# An antibody Fv against HPr, one side chain at a time

Our target was the phosphocarrier protein HPr from a Clostridia bacterium: MIIRQLKIVNEAGLHARPAAMFVNLASKFKSSILVEKGDDVYNAKSLISILSSKIVKGDIINLIIEGEDEELAEKALTSLIENML

Our starting binder was this antibody Fv: VH: QVQLVQSGGEVKKPGASVKVSCKASGYTFTKYSISWVRQAPGQGLEWMGWIQPLSGTTNYEQKFQGRVTMTTDTSTGTAYMELRSLTSDDTAVYYCARRGPKRLYDGPWRELIVWGQGTTVTVSS VL: DIQLTQSPDSLAVSLGERATINCKSSQSLLRSSDQKNVLAWYQQKPGQPPKLLIYWASNRASGVPDRFSGSGSGTDFTLTISSLQAEDVAVYYCQQLYSYPFTFGGGTKVDIK

In silico complex, binder last:
Amino acid sequence: MIIRQLKIVNEAGLHARPAAMFVNLASKFKSSILVEKGDDVYNAKSLISILSSKIVKGDIINLIIEGEDEELAEKALTSLIENML
Amino acid sequence: QVQLVQSGGEVKKPGASVKVSCKASGYTFTKYSISWVRQAPGQGLEWMGWIQPLSGTTNYEQKFQGRVTMTTDTSTGTAYMELRSLTSDDTAVYYCARRGPKRLYDGPWRELIVWGQGTTVTVSS
Amino acid sequence: DIQLTQSPDSLAVSLGERATINCKSSQSLLRSSDQKNVLAWYQQKPGQPPKLLIYWASNRASGVPDRFSGSGSGTDFTLTISSLQAEDVAVYYCQQLYSYPFTFGGGTKVDIK
């Protein structure tokens, strides 16, 4: 299990195309992948869940990743978020 | 206070199924996976797998793959473990447990710190 | 799968004396990223669920008495009870949390001599 704290730097946050990119990448991994914002948690593999989170630029989130491929998932998703657009 | 309260003991015949419940309280249920561990009489602990309540992701030990189904009801904060095609070798106490709250580099981490009281399942012909 | 072998299977120790329990792993449990040994120790008293005693081979969990200590690295690990008390009569299990599936040792029963 990995918990990785990230700051959202993308101007659009996690909505529209950035949300779709994030969900598509997360869905390639077998691990459970959650996005935590404050006390709330969202399923990283569900576009509806991610859109409902209303995550914007400047937000601090935690990725909670649990499964056999968790290290690969963490590296890929961290790279996407930190280098997103 | 964090608690896991399990359903009562059950007696089953070979070939039947059992579904054990685990009611969680005192924390955000969807944030933590629930693990299942069993213990046959006079034997050691055996890890069965876990379920993440929000994503529905499961990780089953290969021995139980195809016979076990783990589910949750997030509206009641309850985890379930169903074991099918029971044999006498499945006679055991079944525990649910929750991991520690800590990050990868802080502990307790994957370690199971909150345990249910156990549910005895007896399979006899 | 990582196999954990505990020794001895059972142990009888006089009150106030030292109890020593060993756990040997078929593979190294040393996580290279932070040099942590991903091994836990649990205590299980009759009729009770397991209780976490030690995490990462040597860290005592909250509320665990100082007489419990863990040591070792890589493949060889030890749980020590420095002065056995009556309430320490239990079965002790090691568990590796390094890789799936998260296997347990076979257990060591500790009794009073």

The site lay mainly on the β-strands of HPr, around I3, S32, L34, V41 and E66, and reached out to M1, a few loops and the helical residue E70. Antibody residues are marked VH or VL, unmarked ones belong to HPr, and numbering runs sequentially along each chain. None of these antibodies was ever made or assayed, so every structure and outcome you will meet is a prediction.

At the start, CDR-H2 lay across S32 and L34, CDR-H1 reached E36, V41 and E66, and CDR-H3 covered M1, I3 and E70. VL Y100 rested against G67 and E68. Each mutant was built on the running best and compared with it.

## CDR-H2 on the strands

We began with VH Q52I, which replaced a glutamine lying against S32 and L34. The modelled interface deteriorated sharply, and no reliable binding pose emerged. You might expect isoleucine to suit a neighbouring leucine, but it branches close to the backbone and cannot hydrogen-bond. The position may have needed the slimmer, polar glutamine.

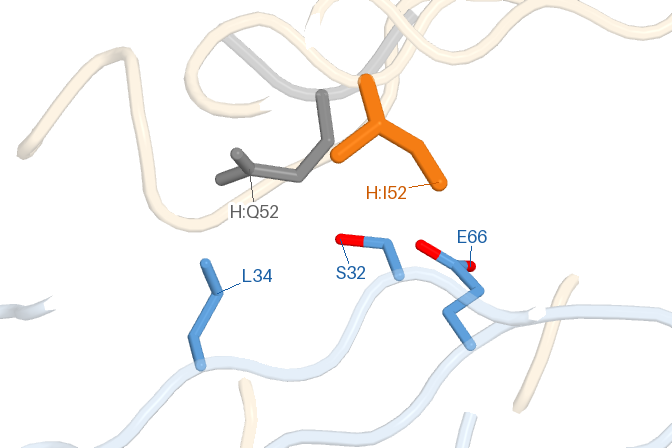
VH Q52I beside S32, L34 and E66, with the old side chain in gray, the new one in orange and target residues in blue. Throughout, dashed lines are the polar contacts of just the one model drawn; the description keeps to bonds found in a majority of the models.

Next came VH W50N/N59K. The tryptophan had rested on S32 and E66, while the asparagine only grazed E68. Here too the modelled interface deteriorated badly, leaving no pose we could trust. Losing the broad indole ring was a plausible cause, though the two substitutions could not be separated.

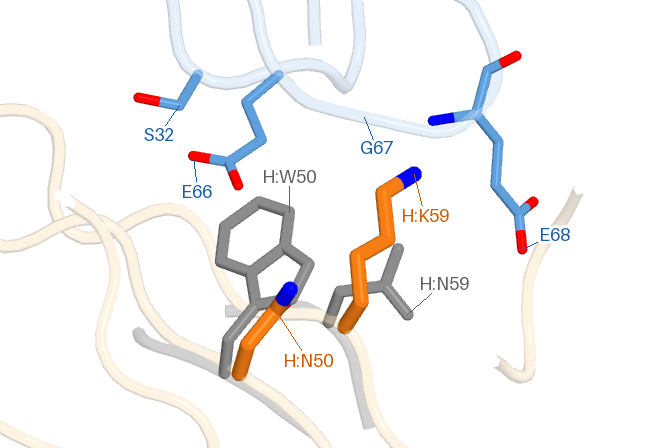
VH W50N/N59K laid onto the earlier design's pose, near S32, E66, G67 and E68.

In VH L54E/R110L, we changed a leucine nestled among L34, V41, Y42 and N43, and an arginine that formed a salt bridge with E70. The result was a large deterioration of the modelled interface, with the placement of the Fv uncertain. This mutant put a charge on a largely nonpolar patch and took away the partner of an acidic residue. Either could have been costly.

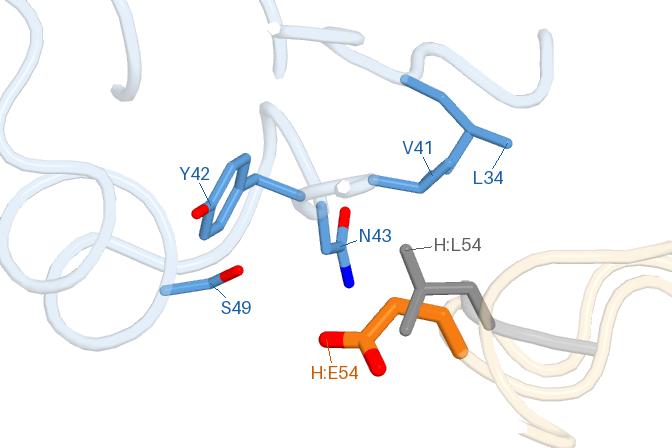
VH L54E with L34, V41, Y42 and N43.

VH Q52K/R99I replaced the glutamine on S32 and L34 together with an arginine that leaned on M1. The modelled interface deteriorated steeply, and no convincing complex formed. Lysine may have been hard to accommodate beside L34, but the loss of the arginine could equally have been responsible.

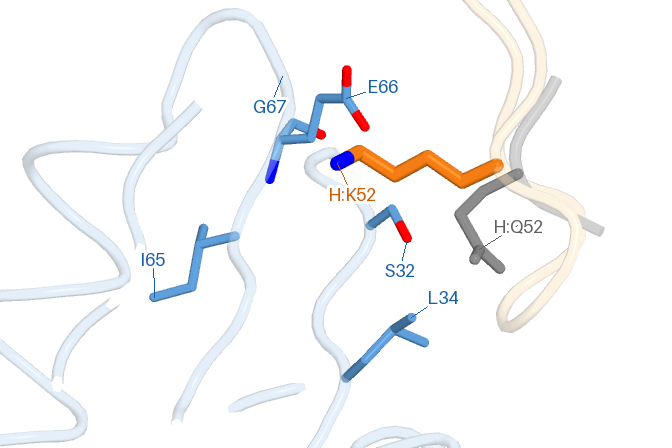
VH Q52K laid onto the earlier design's pose, near S32, L34 and E66.

What about VH S55I, where the serine made a hydrogen bond to S32? The modelled interface deteriorated severely, and the pose became unreliable. Isoleucine cannot make that bond, and it probably brought nonpolar bulk into a spot better suited to a polar group.

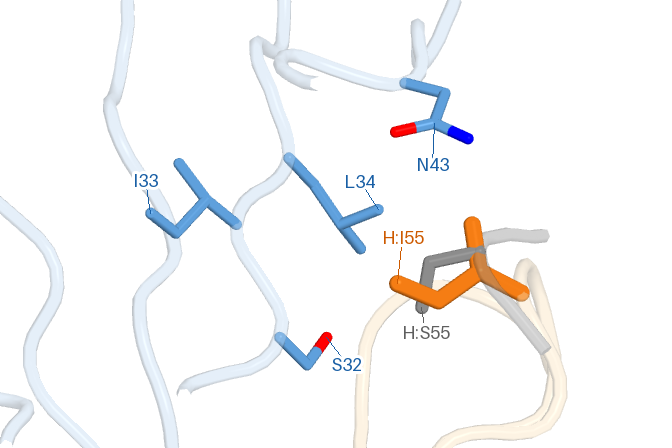
VH S55I with S32, I33, L34 and N43.

Two residues along, VH T57E replaced a threonine that sat against S32. A large deterioration of the modelled interface followed, again without a credible pose. Glutamate is longer and charged, and may have been a poor substitute for a compact side chain at such close quarters.

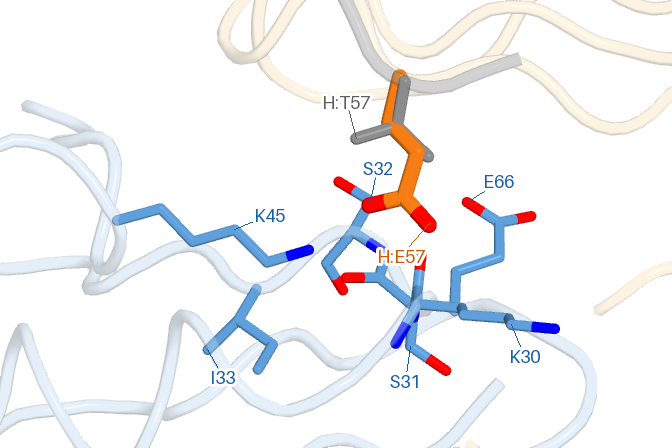
VH T57E laid onto the earlier design's pose, near K30, S31, S32, K45 and E66.

## CDR-H1 beside V41

VH T30F changed a threonine that just brushed L34 and V41. The modelled interface deteriorated, though less drastically than in the earlier mutants. The phenylalanine made only glancing contact with V41, while elsewhere VH L104 came to rest on I3. The larger ring apparently found no pocket to fill, but the contacts did not fully explain the decline.

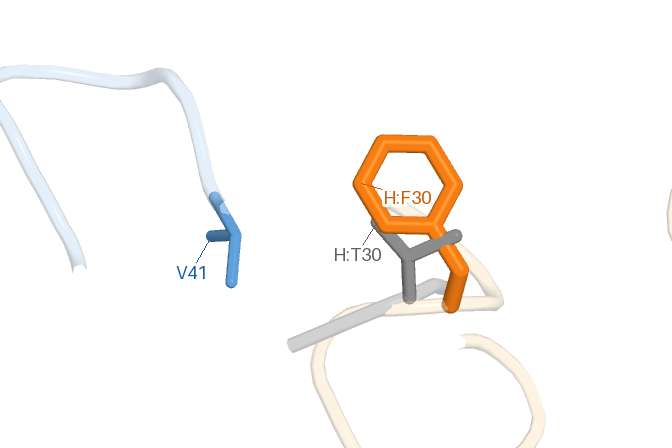
VH T30F beside V41.

Its neighbour was the subject of VH K31I. That lysine had formed a salt bridge with E36 and lain against V41. With isoleucine, the modelled interface deteriorated greatly and no dependable pose remained. Lysine offers a hydrocarbon stem with a polar tip, and a short, wholly nonpolar residue presumably could not serve both roles.

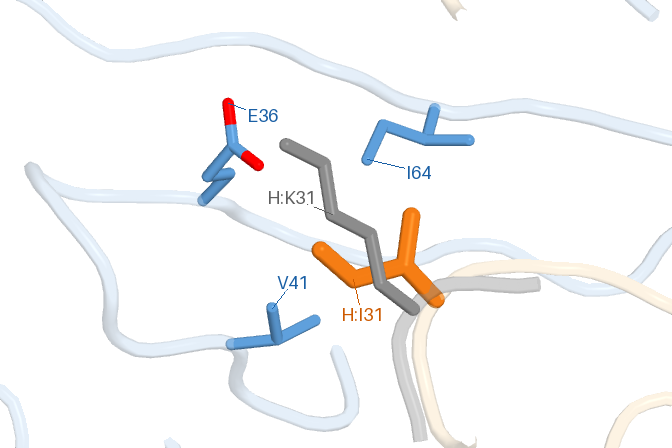
VH K31I with E36, V41 and I64.

## CDR-H3 and CDR-H2

In CDR-H3, VH K102P replaced a lysine that only skimmed M1 and I3. The modelled interface improved, and this mutant became the running best. The proline now settled against both residues. Its compact nonpolar ring probably suited methionine and isoleucine better than a flexible, charged chain did, and it may also have steadied the loop.

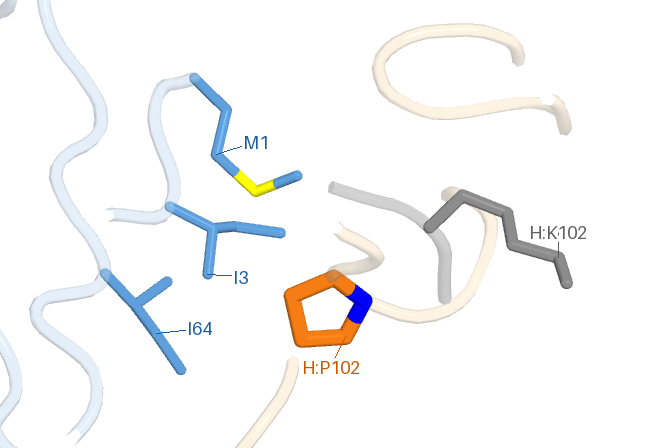
VH K102P with M1, I3 and I64, the old binder laid onto the new pose.

On that background we tried VH T57N, returning to the threonine against S32. The modelled interface deteriorated sharply, with no trustworthy pose. Asparagine is neutral and close to threonine in size, so charge alone could not explain the sensitivity here. The branched shape of threonine, with its methyl and hydroxyl groups, may have been what mattered.

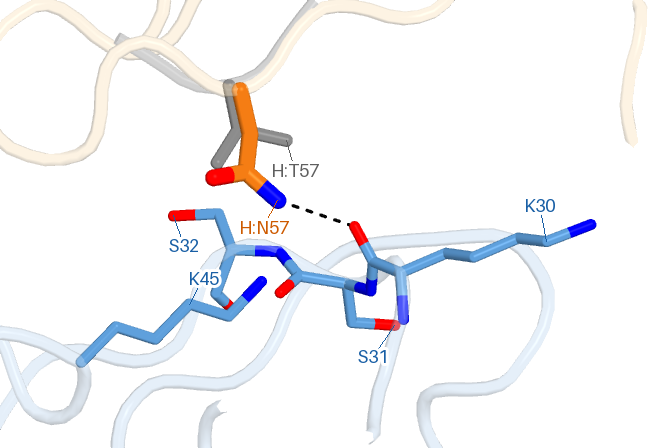
VH T57N with K30, S31, S32 and K45.

VH Y105P changed a CDR-H3 tyrosine that had no persistent contact with HPr. The modelled interface improved greatly, giving us a new running best that carried VH K102P/Y105P. The proline made no lasting contact either, and a salt bridge between VH R99 and E66 was lost, so the contacts did not account for the gain. One possibility is that proline, by restricting the backbone, favored a loop shape that fitted the target.

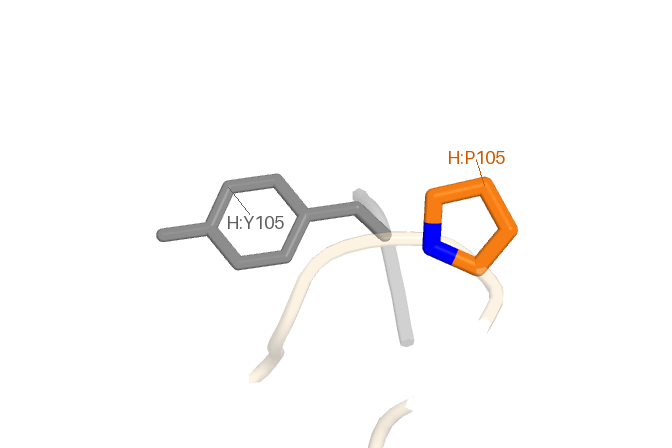
VH Y105P, with no target residue close enough to be drawn.

Then came VH L54Y/W109F. The leucine had occupied the patch formed by L34, V41, Y42 and N43, and the tryptophan had lain on M1 and hydrogen-bonded to its backbone. The modelled interface deteriorated heavily, and the Fv had no well-defined placement. Tyrosine may have been too large for the patch, while phenylalanine is smaller than tryptophan and lacks its ring NH. We could not tell which mattered more.

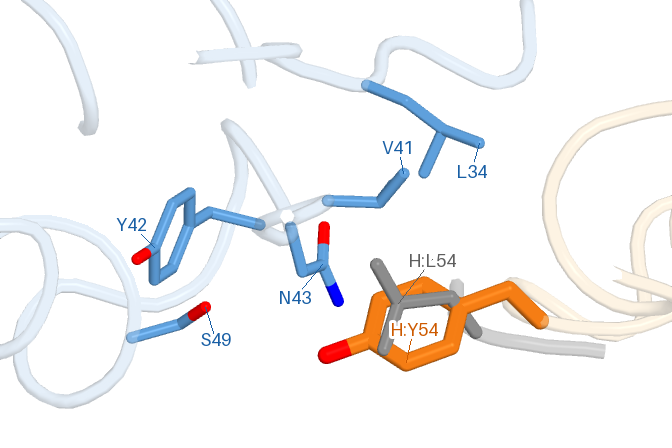
VH L54Y with L34, V41, Y42 and N43.

VH S55A removed just the hydroxyl that bonded to S32. For the modelled interface, this meant a large deterioration. The alanine made only faint contact with S32 and N43, and a new salt bridge from VH R103 to E36 did not compensate. Since a small and a large nonpolar residue had both fared poorly here, the missing hydrogen bond looked like the common cause.

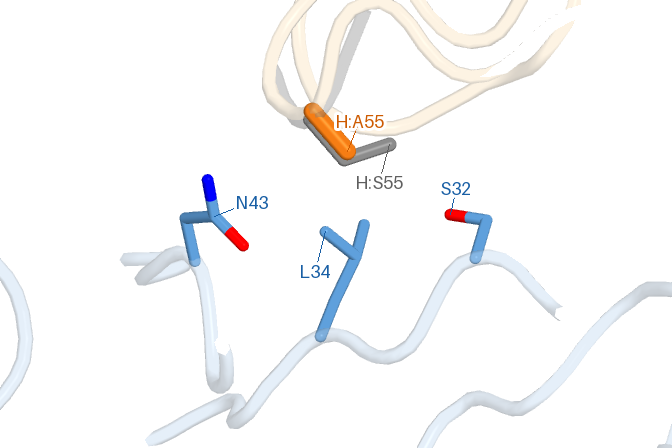
VH S55A with S32, L34 and N43.

With VH T57F, an aromatic ring took the place of the threonine on S32. The modelled interface deteriorated drastically, and no reliable pose was found. Acidic, amide and aromatic replacements had now all given the same outcome, which suggested a close fit to threonine itself.

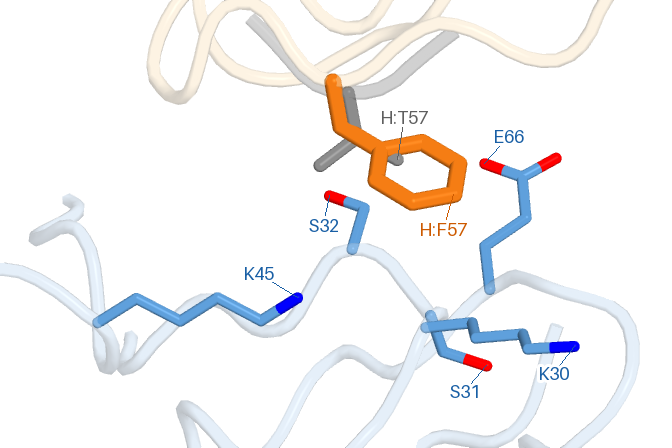
VH T57F with K30, S31, S32, K45 and E66.

## Around S32 and N43 of HPr

VH S55D/P101D changed the serine bonded to S32, along with a CDR-H3 proline that had no consistent target contact. The modelled interface improved, and both substitutions joined the running best. VH D55 kept the hydrogen bond to S32, added one to the backbone of I33, and fitted against S32 and N43, while VH D101 still had no steady partner on HPr.

Elsewhere, VH R99 lay against E66 and regained its salt bridge, and VH P102 gained contact with M1. In exchange, VH K31 lost its salt bridge to E36 and VH W109 its bond to the M1 backbone. The richer bonding at VH 55 was an attractive explanation, but an effect of VH P101D on the loop was also possible, and neither substitution was tried alone.

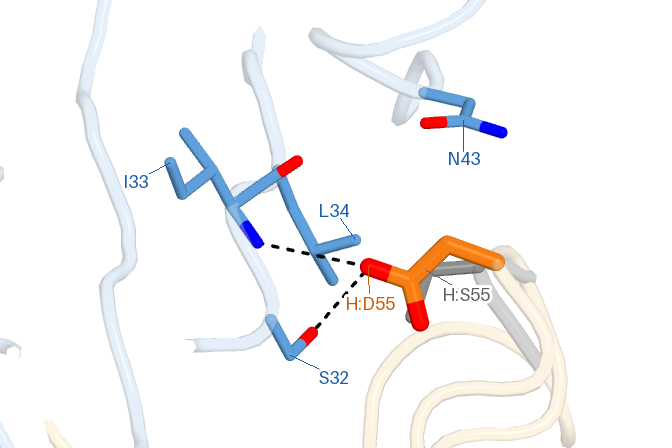
VH S55D with S32, I33, L34 and N43.

VH N59S shortened the asparagine that grazed E68. The modelled interface was essentially unchanged, and we kept the running best. The serine had no regular contact with HPr, which suggested that the light touch on E68 had contributed little.

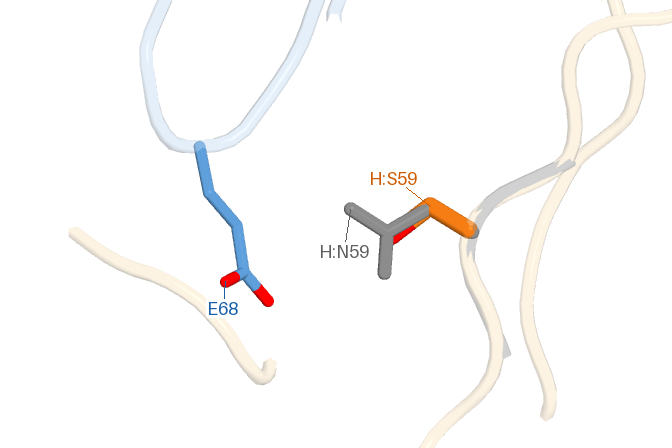
VH N59S near E68.

VH L54I exchanged the leucine on L34, V41, Y42 and N43 for its isomer. The modelled interface held about level, so the leucine stayed. Isoleucine covered the same residues, as you might expect from its similar size and chemistry. Around it, VH K31 traded a bond to the D39 backbone for the E36 salt bridge, VH P102 reached I64, and VH Q52 lost its contact with L34.

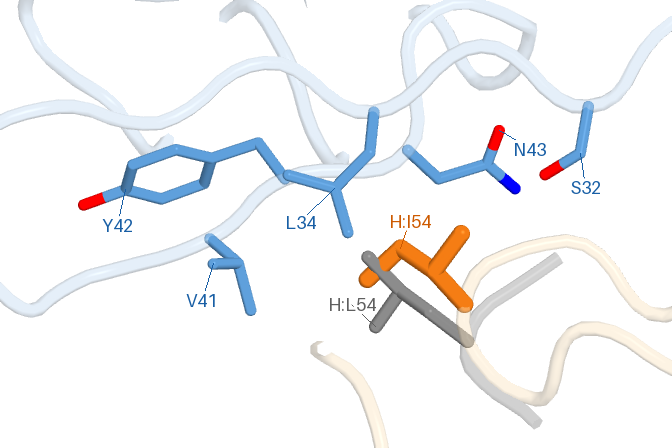
VH L54I with S32, L34, V41, Y42 and N43.

In VH K31R/D55H, the lysine had been lying on V41 and bonding to the D39 backbone, and the aspartate had been engaging S32, I33 and N43. The modelled interface deteriorated sharply. Yet the histidine made the same kinds of contact as the aspartate, the arginine kept those of the lysine and added packing and a salt bridge with E36, and VH P102 reached I64. These contacts did not explain the result, and neither substitution could be singled out. Evidently, having more contacts did not guarantee a better design.

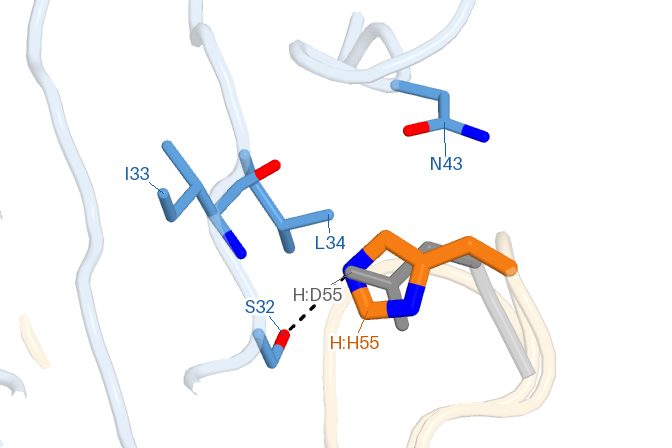
VH D55H with S32, I33, L34 and N43.

## The whole interface

The best design overall carried VH S55D/P101D/K102P/Y105P, with VL untouched. Its modelled interface was greatly improved over the start, and its pose was predicted with confidence.

Its sequence was: VH: QVQLVQSGGEVKKPGASVKVSCKASGYTFTKYSISWVRQAPGQGLEWMGWIQPLDGTTNYEQKFQGRVTMTTDTSTGTAYMELRSLTSDDTAVYYCARRGDPRLPDGPWRELIVWGQGTTVTVSS VL: DIQLTQSPDSLAVSLGERATINCKSSQSLLRSSDQKNVLAWYQQKPGQPPKLLIYWASNRASGVPDRFSGSGSGTDFTLTISSLQAEDVAVYYCQQLYSYPFTFGGGTKVDIK

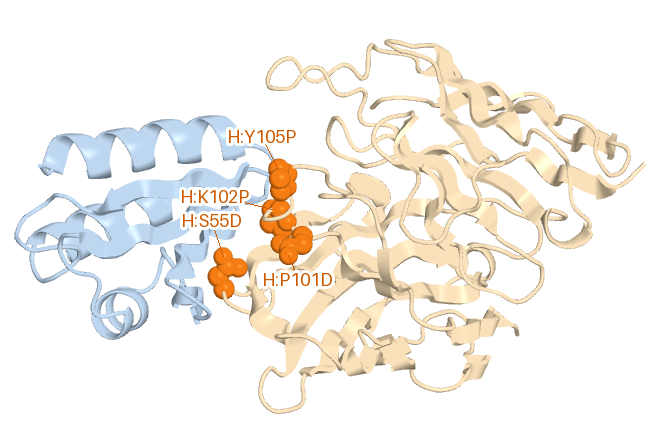
The whole final complex, with HPr in pale blue, the Fv in pale orange and the side chains that differ from the start as orange spheres.

So what did HPr want from a binder? Around S32, the predictions favored a closely fitted CDR-H2, with threonine at VH 57, glutamine at VH 52 and a small hydrogen-bonding side chain at VH 55, either serine or, alongside VH D101, aspartate. On the L34 and V41 patch they favored a medium aliphatic residue at VH 54, leucine or isoleucine. VH W50 lay across S32 and E66 in the best design, though it was never changed on its own.

Near M1 and I3, the predictions favored proline at VH 102 for nonpolar packing and at VH 105, perhaps for loop shape, with VH W109 also resting on M1. The acidic residues were met by arginines, VH R99 at E66, VH R103 at E36 and VH R110 at E70, whose individual worth was not established. VH K31 on V41 and D39, VH S33 on E66, and VL Y100 on G67 and E68 completed the interface.

The predictions argued against nonpolar residues at VH 55, isoleucine at VH 31 or VH 52, a phenylalanine at VH 30, and every replacement tried for VH T57. Charged or aromatic residues at VH 54, and histidine at VH 55, also deserved caution, although those appeared only in double mutants. Overall, they favored keeping the close fit around S32 and L34 while refining the shape and packing of CDR-H3.